# Shaping a nanobody against a Novosphingobium ABM domain

The target is an ABM domain-containing protein from an unclassified Novosphingobium, and the sequence used may be just one domain of it.

Target sequence: MDLLIKHYVLRAKEGAAEALLAELGRLSELLSALDGVVGVDIWQDEADANRCIFIERWQSAAHYAEGSQRIDKAAFKALIAHLGAPPEVSTLNARGVGEG

Starting nanobody, 122 residues: QVQLQESGGGLVQAGGSLRLSCAASGRTFSILLMGWFRQAPGKEREFVAAVDVGDGTTYNADSVKGRFTISRDNAKNTVSLQMNSLKPEDTAVYYCAAFVDNPDSTIPTAYWGQGTQVTVSS

This is the structural model for those sequences.
């Protein structure tokens, strides 16, 4: 099964990195309760504390399509208030190279 | 796929007022929030105000509370920012933003305008 990866680059406004990380933590908890979520990762850039990476790992595109509809989009309001730039989103599929 | 067009920026003396307007056009995703961010020279872009398209709830940064009022115009995809009691610290490029419910993204996708300059002279 190829995982579906949702990859987000988020940039906090000046002074808001810890608040943004806290909101991402809350979003991670909401997502982790959904069927089909394999994991959620939150990374902060070592060189630029305002640059954060949010990664959702889903079992499949079908799980994502159904599961993402269950999240109340109002949960993102507080996160938006901490942003200094538009979120950058990528949808990625795992590609195996070592086995062939 | 959403285009945003700001208007209303300019030069104003401290204590004055300006009204910014922003119209959204293009492909229609469900817009969740519309609002304004600003970027002063040498600083990061910061949140100013937003309105929830669904229930009309407004949000303001503390630095502008009581002075700036965001509202939706009659067209659902248009917002205005009334800026009163302007201070030199309000000088910035003001960007309109729309956060949309894109089925390909858990976090709402943001579209941004090109910005309008607001300059407040002392």
């Amino acid at each position: 099964m190829d995982l579906l990866i949702k990859h987000y680059v988020l940039r906090a406004k000046e002074g808001a990195a810890e608040a943004l990380l806290a909101e991402l933590g809350r979003l991670s908890e909401l997502l982790s309760a959904l069927d089909g979520v394999v994991g959620v990762d939150i990374w902060q850039d070592e060189a630029d504390a305002n640059r954060c990476i949010f990664i959702e790992r889903w079992q499949s595109a079908a799980h994502y399509a159904e599961g993402s509809q269950r999240i109340d989009k109002a949960a993102f309001k507080a996160l938006i208030a901490h942003l200094g730039a538009p979120p950058e989103v990528s949808t990625l599929n795992a590609r195996g190279v070592g086995e062939g | 796929q959403v285009q945003l067009q700001e208007s209303g920026g300019g030069l104003v003396q401290a204590g004055g007022s300006l009204r910014l307007s922003c119209a959204a056009s293009g492909r229609t995703f469900s817009i969740l929030l519309m609002g304004w961010f600003r970027q002063a020279p040498g600083k990061e872009r910061e949140f100013v105000a937003a309105v929830d398209v669904g229930d009309g709830t407004t949000y303001n940064a503390d630095s502008v509370k009581g002075r700036f009022t965001i509202s939706r115009d009659n067209a659902k995809n248009t917002v205005s920012l009334q800026m009163n009691s302007l201070k030199p610290e309000d000088t910035a490029v003001y960007y309109c933003a729309a956060f949309v419910d894109n089925p390909d993204s858990t976090i709402p996708t943001a579209y941004w305008g090109q910005g309008t300059q607001v300059t407040v002279s002392s």

Both chains are numbered sequentially, not by an antibody convention. Every structure here is computed, and every effect on binding comes from a calculated interface score rather than an experiment.

The starting design lays CDR3 between the target's strands and helices. Its Thr106 hydrogen-bonds to target Tyr8, Glu56 and Tyr64, while its Ile107 rests against Tyr8, Leu10, Leu27 and Pro87. Along the helix running from target Lys73 to Ala81, binder Asp101 pairs with Lys73, Asp52 and Asp55 pair with Lys77, and Leu33 and Phe99 meet Ile80. Each candidate is compared with the baseline, the best design up to that point.

## Tyr59Gln + Phe99Leu + Pro103Ile

With Tyr59Gln + Phe99Leu + Pro103Ile, computed binding goes down sharply. Originally, Tyr59 in CDR2 lies against target Lys77, while in CDR3 Phe99 meets Ile80 and Pro103 grazes Tyr64. The candidate has no reliable docked structure to compare. Losing aromatic surface or a loop-stiffening proline could be responsible, but the effects cannot be separated.

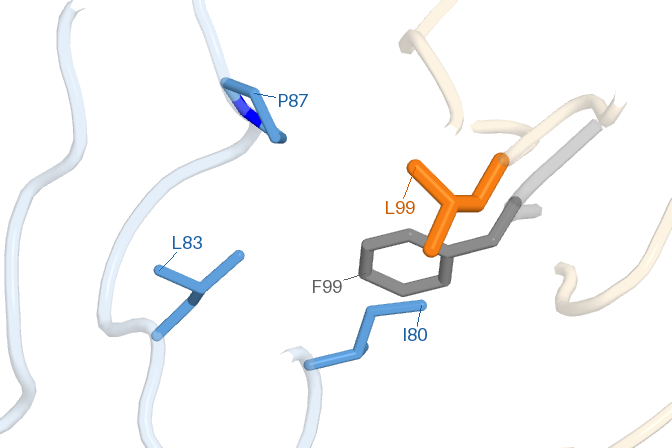
Phe99Leu beside target Ile80, Leu83 and Pro87, with the old side chain gray, the new one orange and target residues blue. Throughout, dashed lines are the polar contacts of just the one model drawn; the text counts only contacts that most of the models share.

## Ser30Asn + Gly54Arg

Ser30Asn + Gly54Arg leaves predicted affinity about level. Neither CDR1 position 30 nor CDR2 position 54 engages the target consistently, before or after. Binder Thr106 loses a hydrogen bond to target Tyr64 at no evident net cost, and the starting design remains the baseline.

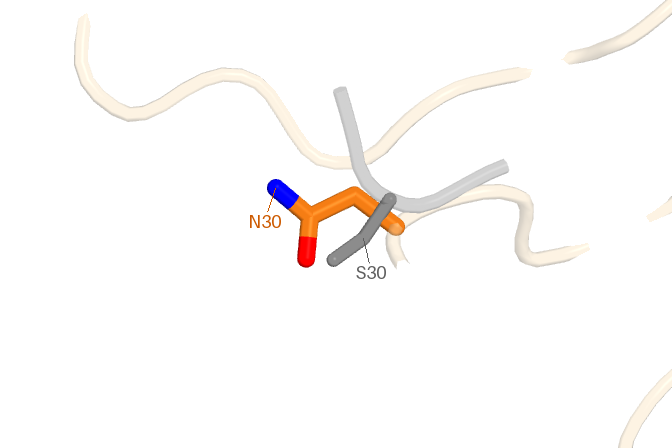
Ser30Asn, with no target residue near enough to draw.

## Asp52Gln

The Asp52Gln candidate is predicted to bind more weakly. Asp52 in CDR2 packs against target Lys77 and forms a salt bridge with it, whereas neutral glutamine only brushes that lysine. Glutamine seems to give up the charge pairing without supplying other packing, and a new backbone hydrogen bond from binder Asp104 to target Tyr64 does not compensate.

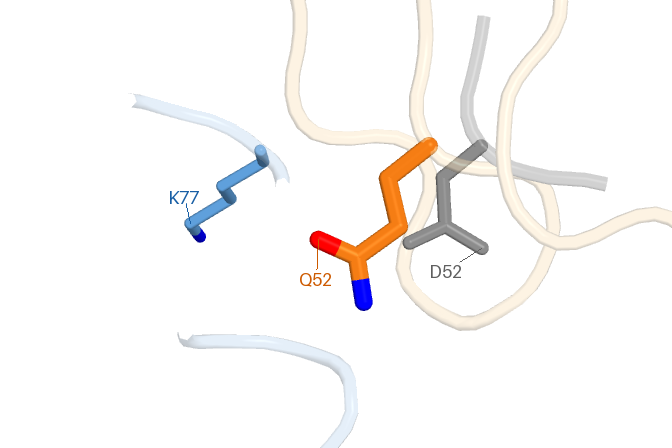
Asp52Gln next to target Lys77.

## Ser30Asn

On its own, Ser30Asn makes essentially no difference to computed binding. Neither small polar side chain finds a lasting partner on the target, which fits a CDR1 position outside the interface. The mutation is not kept.

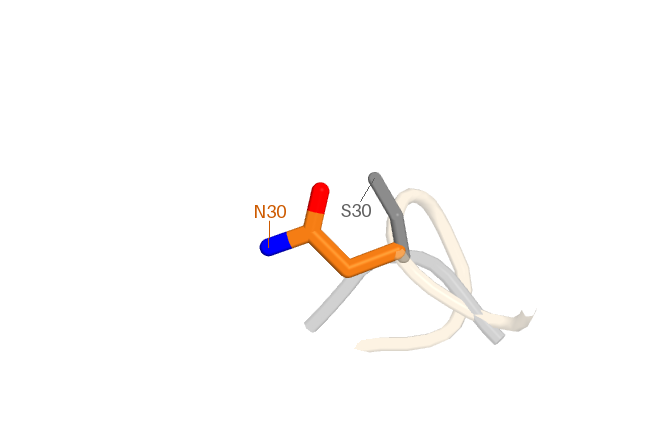
Ser30Asn, drawn without any nearby target residue.

## Thr106Ser

Thr106Ser is inferior by the score. Serine keeps this CDR3 position's backbone hydrogen bonds to target Tyr8 and Tyr64 and its side-chain bond to Glu56. It loses the side-chain bonds to both tyrosines and the packing against Glu56 and Phe76. Threonine's methyl group probably fills space and helps orient the hydroxyl. Contacts gained elsewhere, including binder Leu33 and Phe99 against target Phe76, do not offset the change.

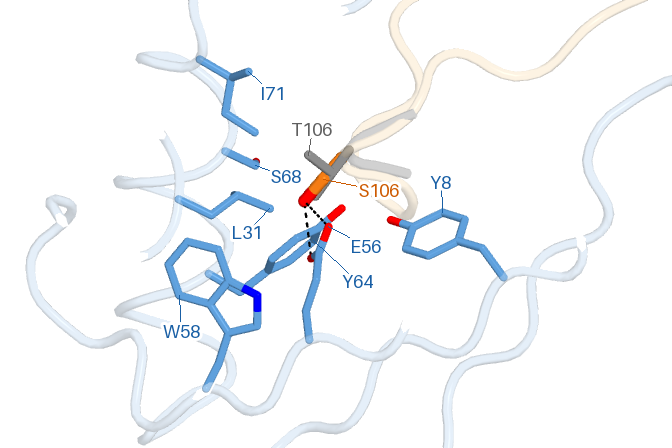
Thr106Ser among target residues including Tyr8, Leu31, Glu56 and Tyr64.

## Phe29Ser + Asp52Trp + Gly54Arg

Predicted affinity rises with Phe29Ser + Asp52Trp + Gly54Arg, and this candidate becomes the baseline. Trp52 trades the salt bridge with target Lys77 for packing across Lys73, Ala74 and Lys77. Arg54 just reaches target Ala74, CDR1 position 29 stays out of steady contact, and binder Phe99 adds a contact with target Pro87.

Lysine has a long hydrocarbon stem on which an indole ring can lie, so tryptophan may replace the lost charge pair in a way glutamine cannot. That is a plausible source of the gain, although no candidate isolates it.

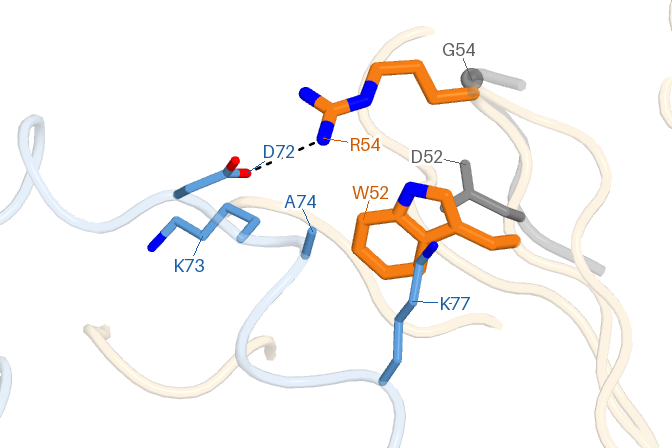
Asp52Trp and Gly54Arg beside target Asp72, Lys73, Ala74 and Lys77.

## Ile107Phe + Ala110Ile

By the model, Ile107Phe + Ala110Ile is less likely to bind. Both CDR3 residues actually broaden their contacts. Phe107 keeps target Tyr8, Leu10 and Leu27, lets go of Pro87, and reaches Leu24, Phe54, Phe76 and Leu79. Ile110 adds target Pro87 to alanine's contact with Pro86, while binder Phe99 loses Pro87. Crowding is conceivable, but the contacts do not explain the decline or assign it to either mutation.

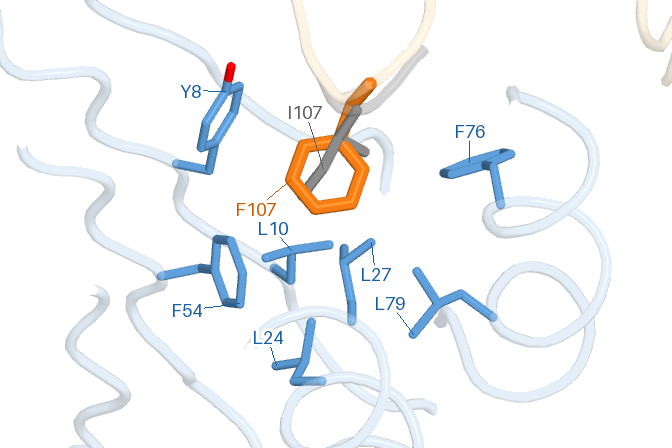
Ile107Phe surrounded by target Tyr8, Leu10, Leu24, Leu27, Phe54, Phe76 and Leu79.

## Thr106Ser in the Trp52 background

Applied to the current baseline, Thr106Ser again makes computed binding go down. Serine preserves the backbone hydrogen bonds to target Tyr8, Tyr64 and Lys73 and the side-chain bond to Glu56, but no longer packs against Glu56. Binder Pro103 and Ser105 gain hydrogen bonds, while Ala110 slips off target Pro86. The same direction in two backgrounds supports a role for threonine's methyl group.

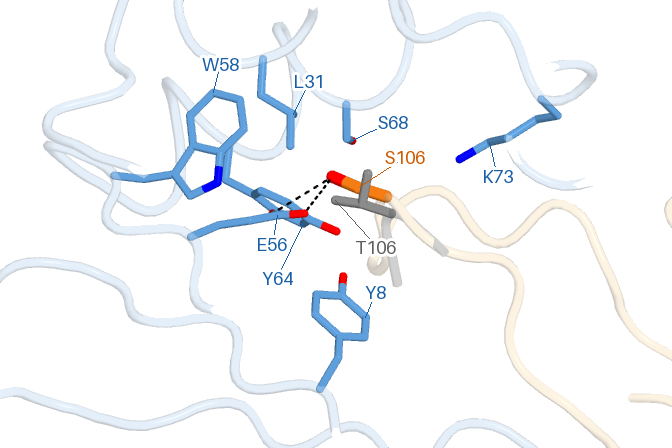
Thr106Ser with target Tyr8, Glu56, Tyr64 and Lys73 among its neighbours.

## Leu32Val + Arg54Tyr + Ser105Lys

Leu32Val + Arg54Tyr + Ser105Lys is far inferior by the score. In the baseline, Leu32 in CDR1 rests on target Lys73 and Arg54 skims Ala74. Ser105 in CDR3 sits against target Val89, with a backbone hydrogen bond to Tyr64. The candidate cannot be placed with confidence. A long, charged lysine may fit poorly where serine sits, but the other mutations could also be responsible.

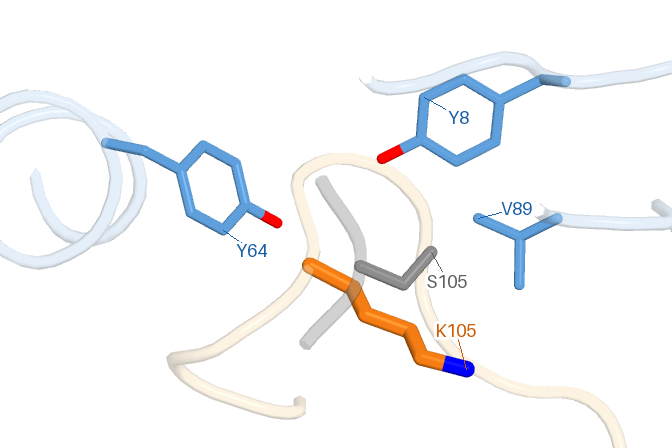
Ser105Lys near target Tyr8, Tyr64 and Val89.

## Asp55Glu

Predicted affinity falls with Asp55Glu. Either acid at this CDR2 position forms a salt bridge with target Lys77, so the contacts offer no explanation. Glutamate's extra methylene may make the pairing more flexible or less well aligned.

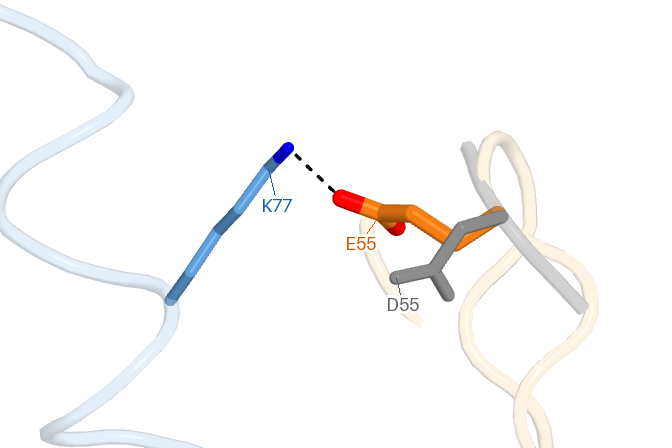
Asp55Glu and target Lys77, with the old binder laid onto the new pose.

## Asp101Gly

Asp101Gly is predicted to bind much more weakly. Asp101 in CDR3 both packs against target Lys73 and pairs with its charge, while glycine holds no consistent contact. New backbone hydrogen bonds, from binder Pro103 to target Tyr64 and from Ile107 to Tyr8, do not rescue the design. The lost salt bridge is a likely cause, perhaps compounded by a looser loop.

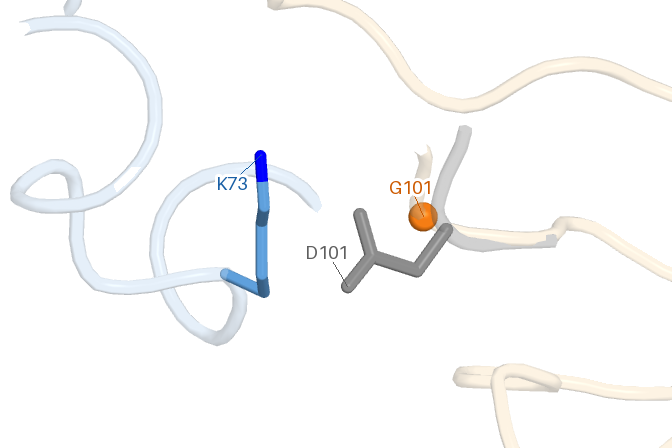
Asp101Gly beside target Lys73.

## Phe99Asp

Phe99Asp sends computed binding down steeply. The baseline's CDR3 phenylalanine lies against target Ile80 and Pro87, and with aspartate no trustworthy complex emerges. Burying a carboxylate against nonpolar residues is costly. Position 99 probably needs hydrophobic bulk, a reading also compatible with the earlier candidate containing the smaller Leu99.

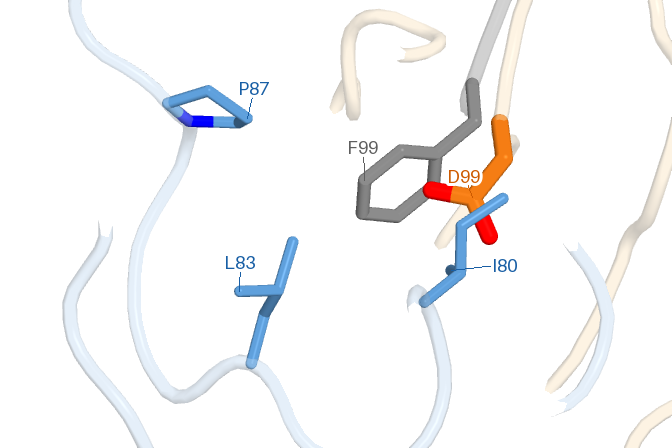
Phe99Asp facing target Ile80, Leu83 and Pro87.

## Leu32Lys + Asp101Glu

The Leu32Lys + Asp101Glu candidate is much less likely to bind, by the model. Both original residues touch target Lys73, Leu32 through packing and Asp101 through a salt bridge as well. The new binding geometry is too uncertain to read. Lys32 could repel the target lysine, and the longer Glu101 could misplace its charge, but neither is tested alone.

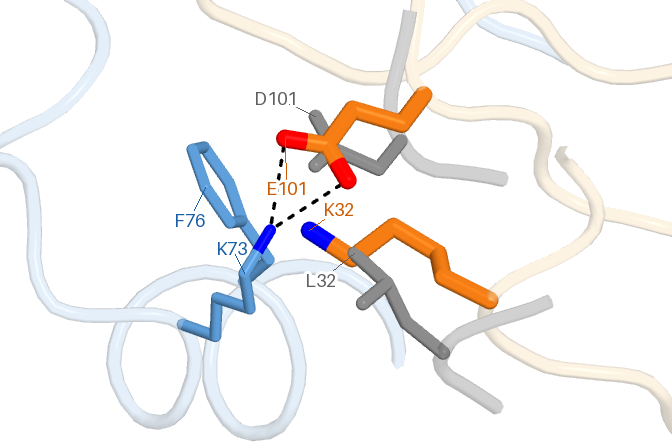
Leu32Lys and Asp101Glu near target Lys73 and Phe76.

## Asp104Glu

Asp104Glu is roughly equal to the baseline by the score and is not adopted. Glutamate retains this CDR3 position's backbone hydrogen bond to target Lys6 and adds a salt bridge to it. The attraction may be cancelled by the cost of shedding water and immobilizing long side chains.

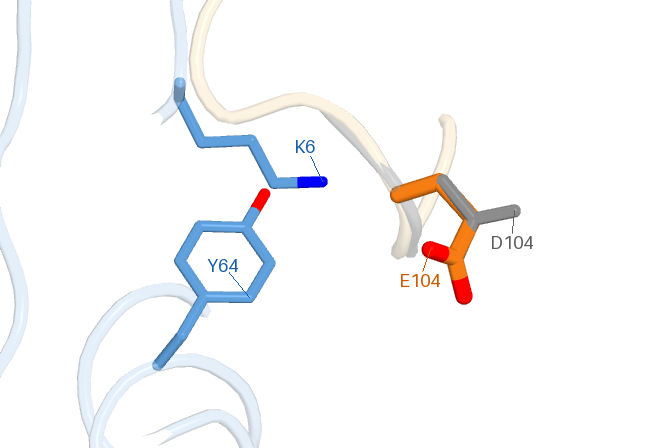
Asp104Glu with target Lys6 and Tyr64.

## Ala110Leu

With Ala110Leu, computed binding goes up, and the mutation joins the baseline. Alanine at this CDR3 position touches target Pro86, whereas leucine spans Pro86 and Ile80. Binder Phe37 now also meets Ile80, Leu33 meets Lys77, and Phe99 shifts from Pro87 toward Leu79. The salt bridge between binder Glu44 and target Arg11 is lost.

Leucine appears to fill a nonpolar gap between helix and loop. The earlier Ile110 does not reach Ile80, perhaps because it branches differently, although the accompanying Phe107 clouds that comparison.

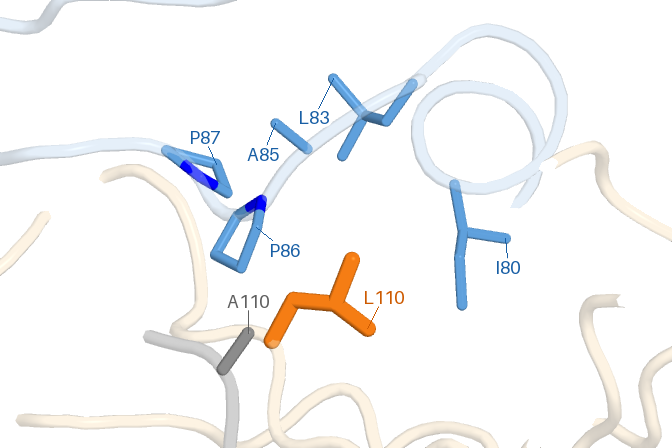
Ala110Leu beside target Ile80, Leu83, Ala85, Pro86 and Pro87.

## Leu33Ala + Thr109Ser

Leu33Ala + Thr109Ser is predicted to bind more tightly, and both mutations are kept. Shortening Leu33 in CDR1 removes its contacts with target Lys77 and Ile80, while CDR3 position 109 has no stable partner in either form. Binder Thr106 gains packing against target Leu31 and a backbone hydrogen bond to Lys73, though Phe99 loses Leu83 and Ile107 loses Leu27. Smaller side chains may let CDR3 settle differently, but neither mutation can be credited alone.

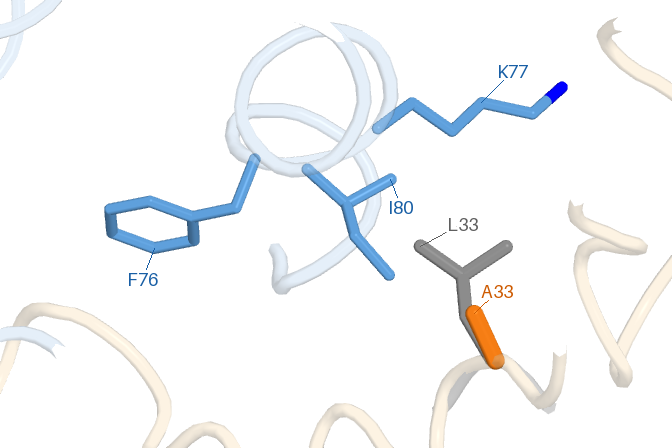
Leu33Ala near target Phe76, Lys77 and Ile80.

## The resulting design

The best design carries Phe29Ser + Leu33Ala + Asp52Trp + Gly54Arg + Thr109Ser + Ala110Leu. It is far superior to the start by the score, and its interface is modelled with confidence. In this complex, binder Arg54 forms a salt bridge with target Asp72, while binder Glu44 lies near the like-charged target Glu14.

Final sequence: QVQLQESGGGLVQAGGSLRLSCAASGRTSSILAMGWFRQAPGKEREFVAAVWVRDGTTYNADSVKGRFTISRDNAKNTVSLQMNSLKPEDTAVYYCAAFVDNPDSTIPSLYWGQGTQVTVSS

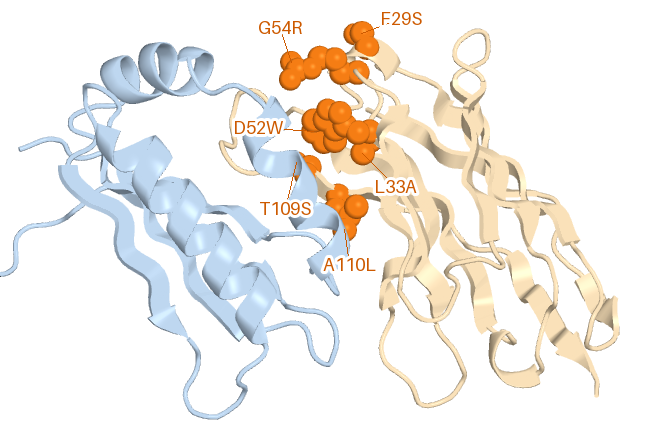
The whole final complex, with the target pale blue, the binder pale orange and side chains that differ from the start as orange spheres.

## What this target wants from a binder

The predictions favor a CDR3 anchored by threonine at 106, with its hydroxyl among target Tyr8, Glu56 and Tyr64 and its methyl group packed. Beside it, they support keeping Ile107 against target Tyr8, Leu10, Phe54 and Pro87. Around target Ile80 they favor nonpolar side chains: Phe99 and Leu110, backed by framework Phe37 and Phe47, with Trp112 on the neighbouring Pro86.

The helix lysines appear to want both charge pairing and cover. The favored arrangement puts short acids at binder positions 101 and 55, facing target Lys73 and Lys77 respectively, with Trp52 across both lysines and Leu32 against Lys73.

The predictions argue against a charge at 99, glycine at 101, serine at 106, glutamate at 55 and glutamine at 52. Evidence against Phe107, Lys105 and replacements for Leu32 comes only from combined mutations. Extra contacts are not enough in themselves, since an added salt bridge at 104 brings no predicted gain and a design with less bulk at 33 and 109 scores better.